The surface covered by this binder lay on a bacterial protein containing a PadR transcription regulator N-terminal domain. It took in a hydrophobic face of the target's C-terminal helix, the acidic tail beyond it, and a neighboring patch formed by an early helix and a loop. The binder was an 82-residue minibinder, with helix 3 lying along the hydrophobic surface and helix 2 meeting the tail.

Target sequence: MRATSQFKKGALEMCVLDLVSKRDRYGYELTQIVNSFFSITEGALYPVLRRLVKEEYCYTYMKESPDGPSRKYYSITKSGEKYLRTLQADWKEFIVEVNKLMEEE

Starting binder sequence: SIKRYLSLLLFYSIRLRKAAKKGDQEESKKVLKKARKVYRKLRKMVENGSEDEKRAFRKAKKAFRDAIILMLLKEEFEKAAQ

This is the structural model for those sequences.
């Protein structure tokens, strides 16, 4: 159960890194996507983004928008890709435990 | 019937999702217990069901599993906000 417990703390990191690994995304875009799945606040997401950048799993750059302010985009790094793969492996173990809970009397 | 149990599992999955979003642990535990009973019966019934019934069961199973995932992870997501 230790791997499952540690995964819960990294579940939001996994979601964010997976989204960014598919294409660069800006912060508000990430909040909208993640909230559509999990109903979490922006207050929950931005600390995660800051941590991913601090740990060098992502880096940021500014990009001009035609009709609005510049946006901060997040891009995954190679170390971020490696970390994502470990989170995805832990996800598989977590799903095993969820399946057990579905069956428990 | 399989159709009735499919409807029940989906109903409890919706209730479980709502309770989890509210952080209502007592309601979540109660609904989860009911949903597990329905799921176990439905799974056995579907073993001999049509392909359409098996496909519907896989969708309902996914909905139930997603609700449990939300229940288990809700606290951790809120902790990330701190």

All structures and outcomes here were computed predictions, with no experimental check. Each mutant was compared with the parent sequence, meaning the best design up to that point, and every mutation was in the binder.

There was reason to expect that Lys61→Arg made binding neither stronger nor weaker. Both side chains rested against target Met102 from helix 3, and both are long and positively charged, which probably made them interchangeable. The parent sequence kept its lysine.

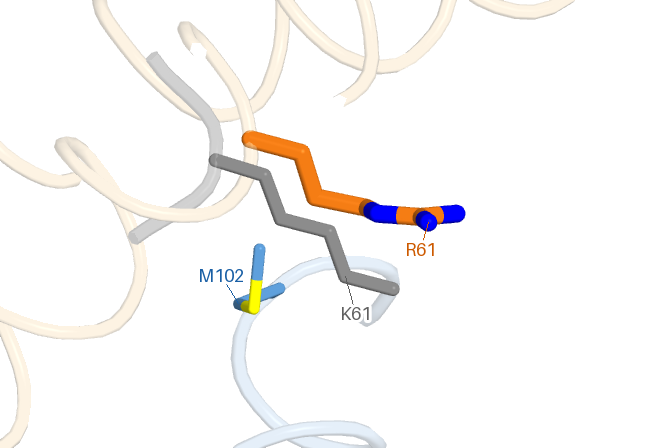
Lys61→Arg is shown beside target Met102, with the old side chain in gray, the new one in orange and the target residue in blue. Dashes in these pictures mark polar contacts in a single prediction; the text counts only contacts that most of the models share.

It seemed from the prediction that the Arg36→His + Tyr39→Met mutant bound far less strongly than the parent sequence. On helix 2, Arg36 had touched target Met102 and hydrogen-bonded to the backbone of target Glu104, while Tyr39 had lain against Met102 and hydrogen-bonded to target Glu103. The mutant could not be placed reliably on the target and was dropped. A lost hold on the tail was a plausible cause, though the mutations' effects could not be separated.

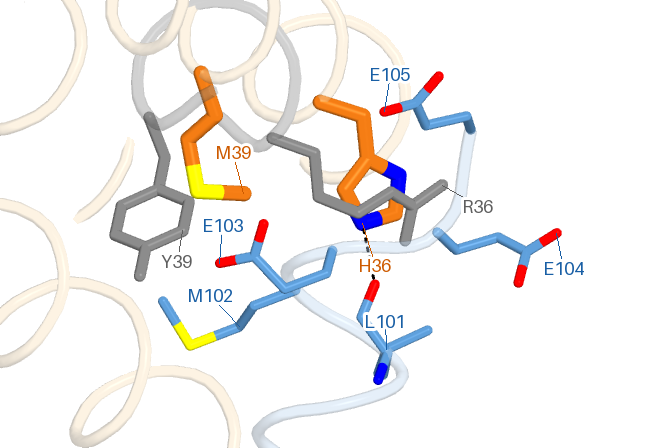
Arg36→His + Tyr39→Met is shown with target residues Leu101 through Glu105.

When Ile68→Trp was introduced, the modelled complex was tighter. In the middle of helix 3, isoleucine had contacted target Val98 and Met102, whereas tryptophan reached Leu101 and Met102. The broad indole ring probably covered this hydrophobic end of the target helix better. Binder Lys61 also gained a salt bridge to target Glu103, and Trp68 was carried forward.

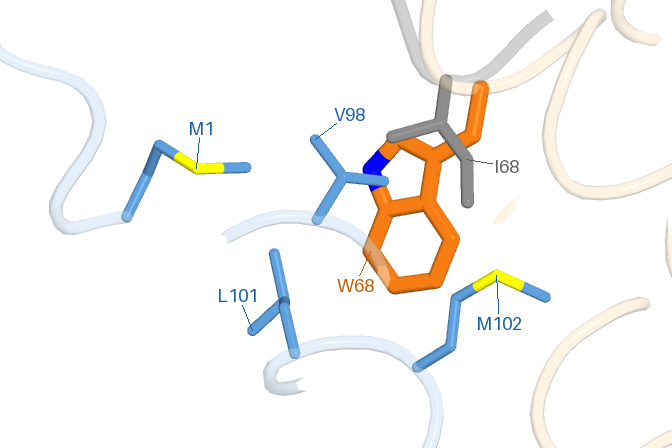
Ile68→Trp is shown with target Met1, Val98, Leu101 and Met102.

Following Phe77→Leu, the binder was predicted to bind more weakly. Late in helix 3, the phenylalanine had sat among target Ala11, Leu12, Phe38 and Ile40. Leucine kept the other partners but lost Ile40, suggesting that this patch needed the reach of the aromatic ring. Phe77 stayed.

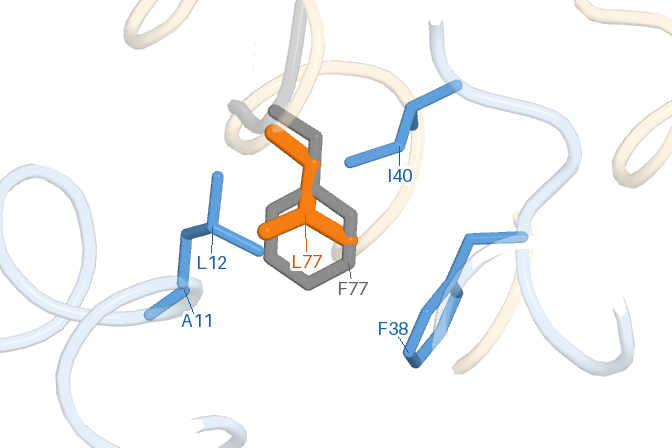
Phe77→Leu is shown among target Ala11, Leu12, Phe38 and Ile40.

The binder with Lys74→Gln was predicted to outbind the parent sequence. From helix 3, lysine had hydrogen-bonded to the target loop backbone at Phe38 and Ser39. Glutamine kept the bond to Ser39 and settled against both residues, while binder Lys21 gained a hydrogen bond to the backbone of target Asn35. A neutral amide may have suited this uncharged stretch better, and Gln74 joined the parent sequence.

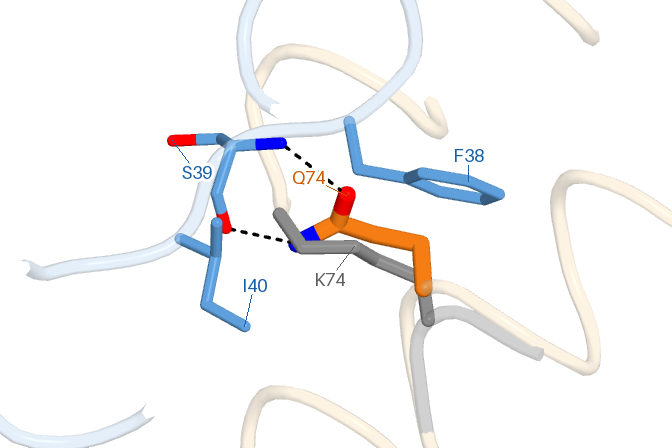
Lys74→Gln is shown beside target Phe38, Ser39 and Ile40.

Relative to the parent sequence, Trp68→Val seemed to disfavor complex formation in the model. Valine touched target Val98 and Leu101 but no longer reached Met102, and binder Tyr39 lost its hydrogen bond to target Glu103. This fitted the idea that position 68 benefited from bulk, and tryptophan was retained.

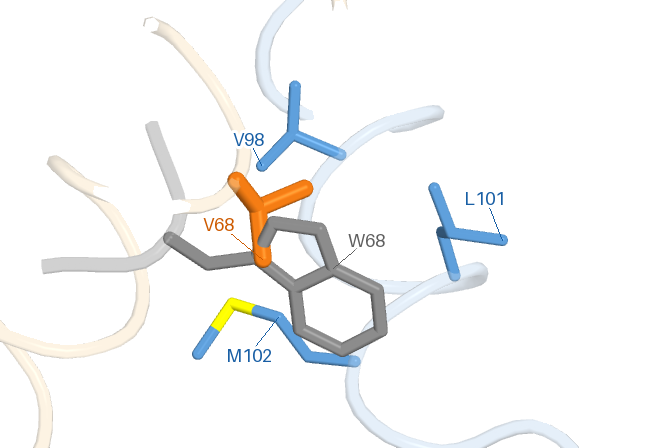
Trp68→Val is shown with target Val98, Leu101 and Met102.

There was reason to expect that Trp68→Ile + Ile69→Ala made binding weaker. Ile68 still met target Val98, Leu101 and Met102. Its helix 3 neighbor Ile69, however, had spanned target Trp91, Phe94, Ile95 and Val98, and alanine reached only Phe94. Both the missing indole and the thinner packing at 69 could have contributed, and neither mutation was kept.

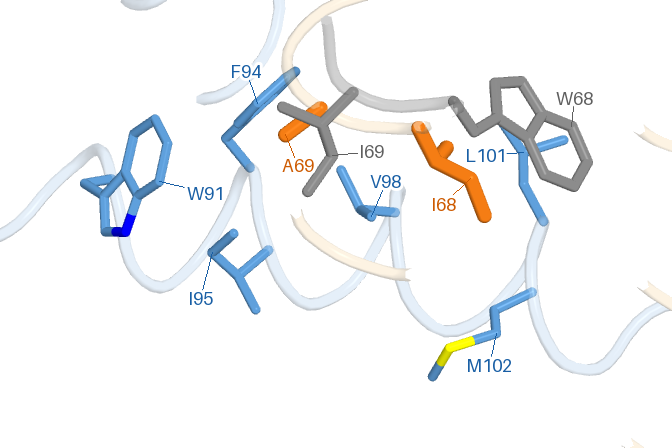
Trp68→Ile + Ile69→Ala is shown with target Trp91, Phe94, Ile95, Val98, Leu101 and Met102.

It seemed that the Ile69→Val + Ala80→Met mutant, as modelled, bound more strongly than the parent sequence. Valine kept target Trp91, Phe94 and Val98 while giving up Ile95. Near the end of helix 3, Ala80 had made no consistent contact, but the longer methionine reached target Leu12. That added hydrophobic contact was an appealing explanation, although neither mutation was tried alone. Both were carried forward.

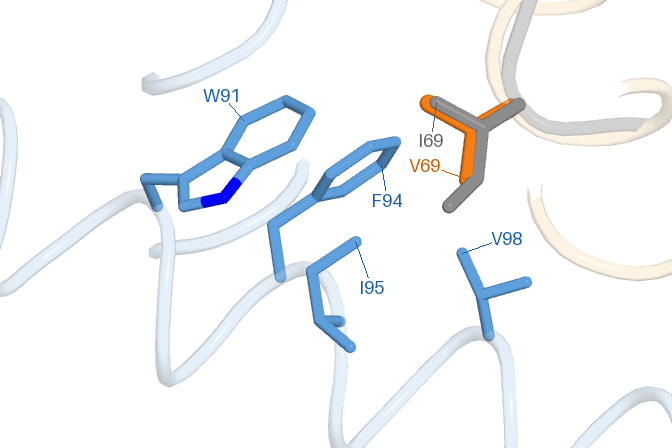
Ile69→Val is shown with target Trp91, Phe94, Ile95 and Val98.

When Leu72→Asp was introduced, the predicted complex was far weaker. Leucine had leaned on target Phe94 from helix 3, and with aspartate no dependable bound arrangement emerged. Taking a carboxylate out of water and setting it against a hydrophobic surface is costly, which likely explained the result. Leu72 remained.

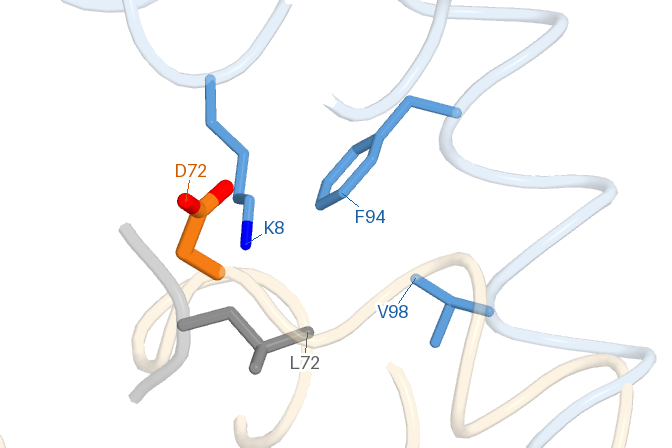
Leu72→Asp is shown overlaid on the parent sequence's pose, with target Lys8, Phe94 and Val98.

Following Arg65→Phe + Leu72→Ile, the binder was expected to bind much more weakly. On helix 3, Arg65 had stretched along target Ile95, Val98 and Met102 and hydrogen-bonded to Asn99. Phenylalanine touched only Asn99 and Met102, without that bond. Ile72 kept target Phe94 and added Lys8, but binder Leu73 lost Phe94. Either the loss of arginine's mixed chemistry or isoleucine's different branching could have been responsible, and the pair was discarded.

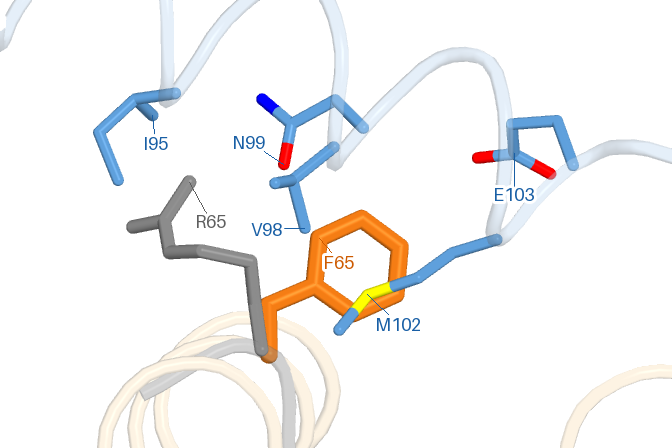
Arg65→Phe is shown with target Ile95, Val98, Asn99, Met102 and Glu103.

The binder with Arg58→Glu matched the parent sequence in predicted binding. Neither residue at this helix 3 position engaged the target consistently, which was presumably why even a charge reversal was tolerated. The parent sequence was left unchanged.

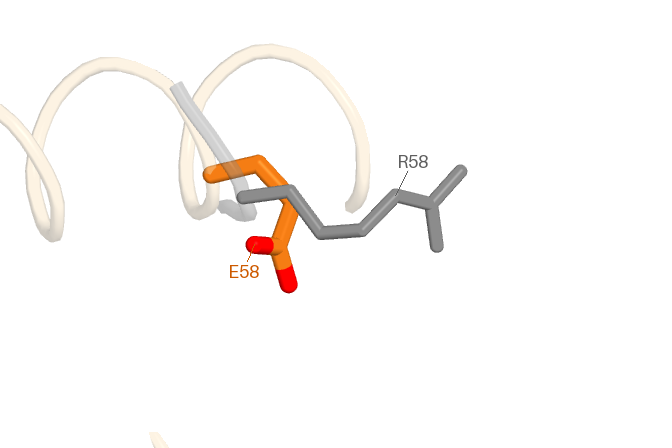
Arg58→Glu is shown with no target residue near enough to draw.

Relative to the parent sequence, Arg36→Gln seemed to leave computed complex formation about the same. Arginine had hydrogen-bonded to the target backbone at Leu101 and Glu104, and glutamine made no lasting contact. Those bonds apparently added little, hinting that Tyr39→Met had mattered in the earlier helix 2 pair, although histidine at 36 need not behave like glutamine. Arg36 stayed.

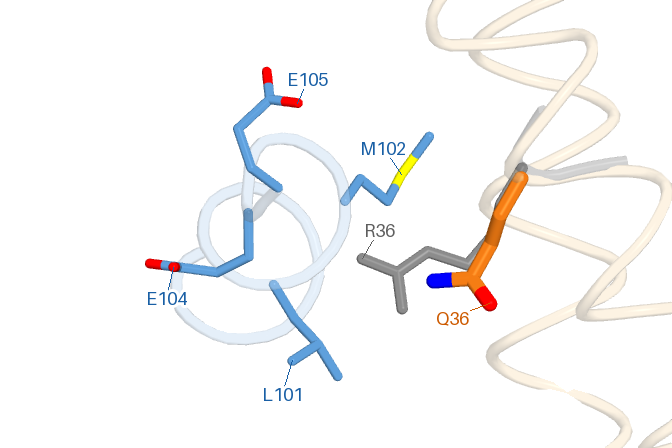
Arg36→Gln is shown with target Leu101, Met102, Glu104 and Glu105.

There was reason to expect that Arg43→Asn + Leu72→Phe made binding weaker. On helix 2, Arg43 had formed a salt bridge with target Glu103, which the short, neutral asparagine only grazed. Phe72 added target Val98 and Leu101 to its Phe94 contact, but binder Leu73 lost Phe94. The missing charge pair, crowding by the ring, or both may have outweighed the extra packing, and the mutant was set aside.

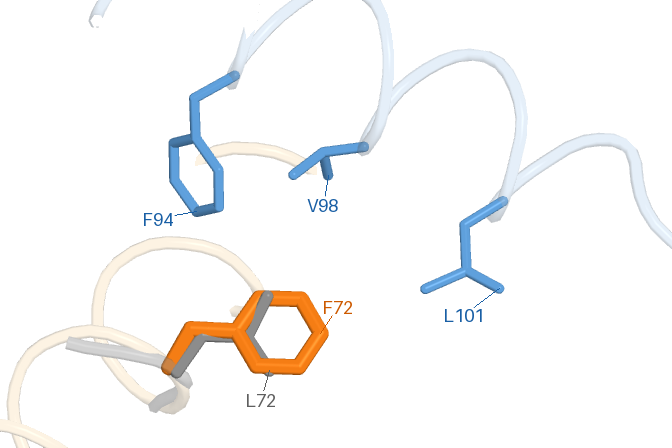
Leu72→Phe is shown with target Phe94, Val98 and Leu101.

It seemed from the model that the Leu70→Phe mutant bound more strongly than the parent sequence. Both residues touched target Phe38 from helix 3, and binder Lys21 lost its own contact with that ring, so the contacts alone did not explain the gain. Favorable packing between aromatic rings was one possibility. Phe70 was carried forward.

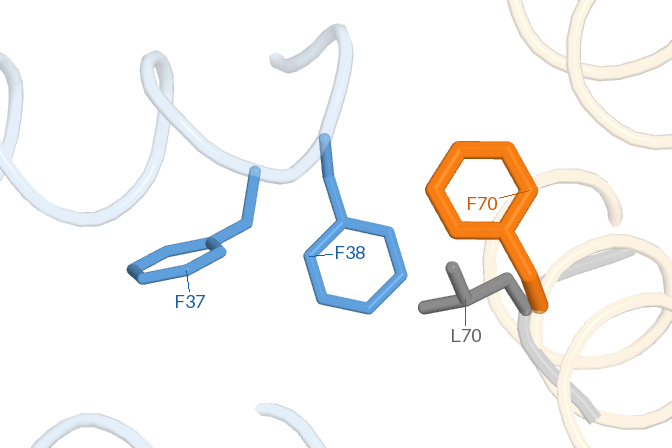
Leu70→Phe is shown beside target Phe37 and Phe38.

When Tyr39→Arg was introduced, the computed complex was far weaker. Tyrosine had rested on target Met102 and Glu103 and hydrogen-bonded to the latter. Arginine touched Met102 and bonded to its backbone, but lost Glu103 despite their opposite charges. Binder Arg40 also lost its bond to the target Glu104 backbone, and binder Phe64 came away from Met102. The tyrosine ring may have helped seat the whole tail, and it was retained.

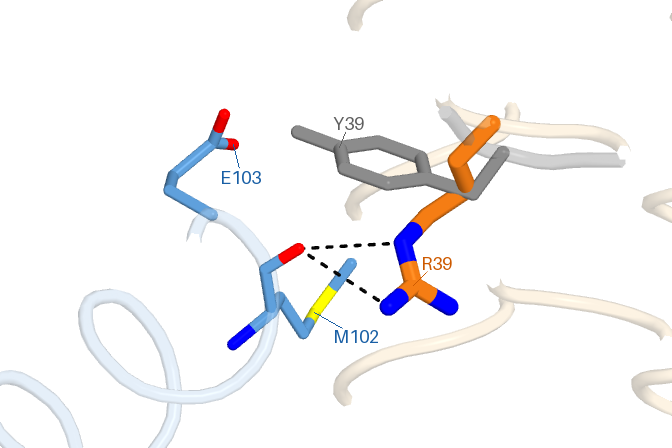
Tyr39→Arg is shown with target Met102 and Glu103.

Following Lys61→Asn + Phe64→Met, the binder was predicted to bind far more weakly. Lys61 had lain against target Met102 and formed a salt bridge with Glu103, whereas asparagine merely brushed Met102. A turn along helix 3, Met64 still contacted Met102 as phenylalanine had. Since arginine had been tolerated at 61, lost length and charge were plausible causes, but the missing ring at 64 could also have mattered. The pair was not kept.

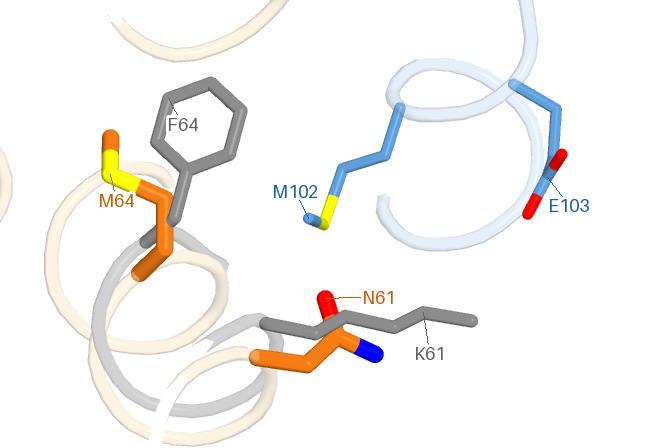
Lys61→Asn + Phe64→Met is shown with target Met102 and Glu103.

The best design overall carried Ile68→Trp + Ile69→Val + Leu70→Phe + Lys74→Gln + Ala80→Met. It was predicted to bind far better than the starting binder, and its interface was modelled with confidence.

Final binder sequence: SIKRYLSLLLFYSIRLRKAAKKGDQEESKKVLKKARKVYRKLRKMVENGSEDEKRAFRKAKKAFRDAWVFMLLQEEFEKMAQ

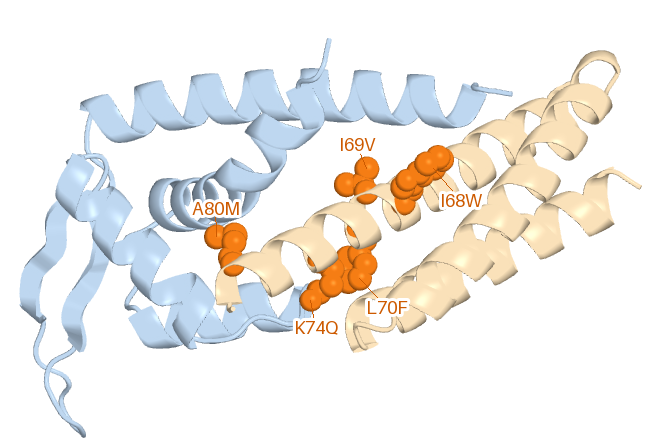
The whole final complex is shown with the target in pale blue, the binder in pale orange and the side chains that differ from the start as orange spheres.

Taken together, the predictions favored a broad hydrophobic face on binder helix 3. That meant a bulky Trp68 over target Leu101 and Met102, with aliphatic residues at 69, 72 and 73 around target Phe94. On the neighboring patch they favored aromatic rings at 70 and 77 against target Phe38, and a neutral hydrogen-bonding Gln74 beside target Ser39. Met80, reaching target Leu12, was favored in combination with Val69.

Around target Met102 and the acidic tail, the predictions favored keeping binder Tyr39. On the less direct evidence of paired mutations, they also favored Phe64 and long, positive side chains at 43, 61 and 65, while positions 36 and 58 had some latitude. The changes to avoid were a negative charge at 72, smaller side chains at 68 or 77, and trading the tyrosine at 39 for arginine, however attractive a positive charge looked beside the acidic tail.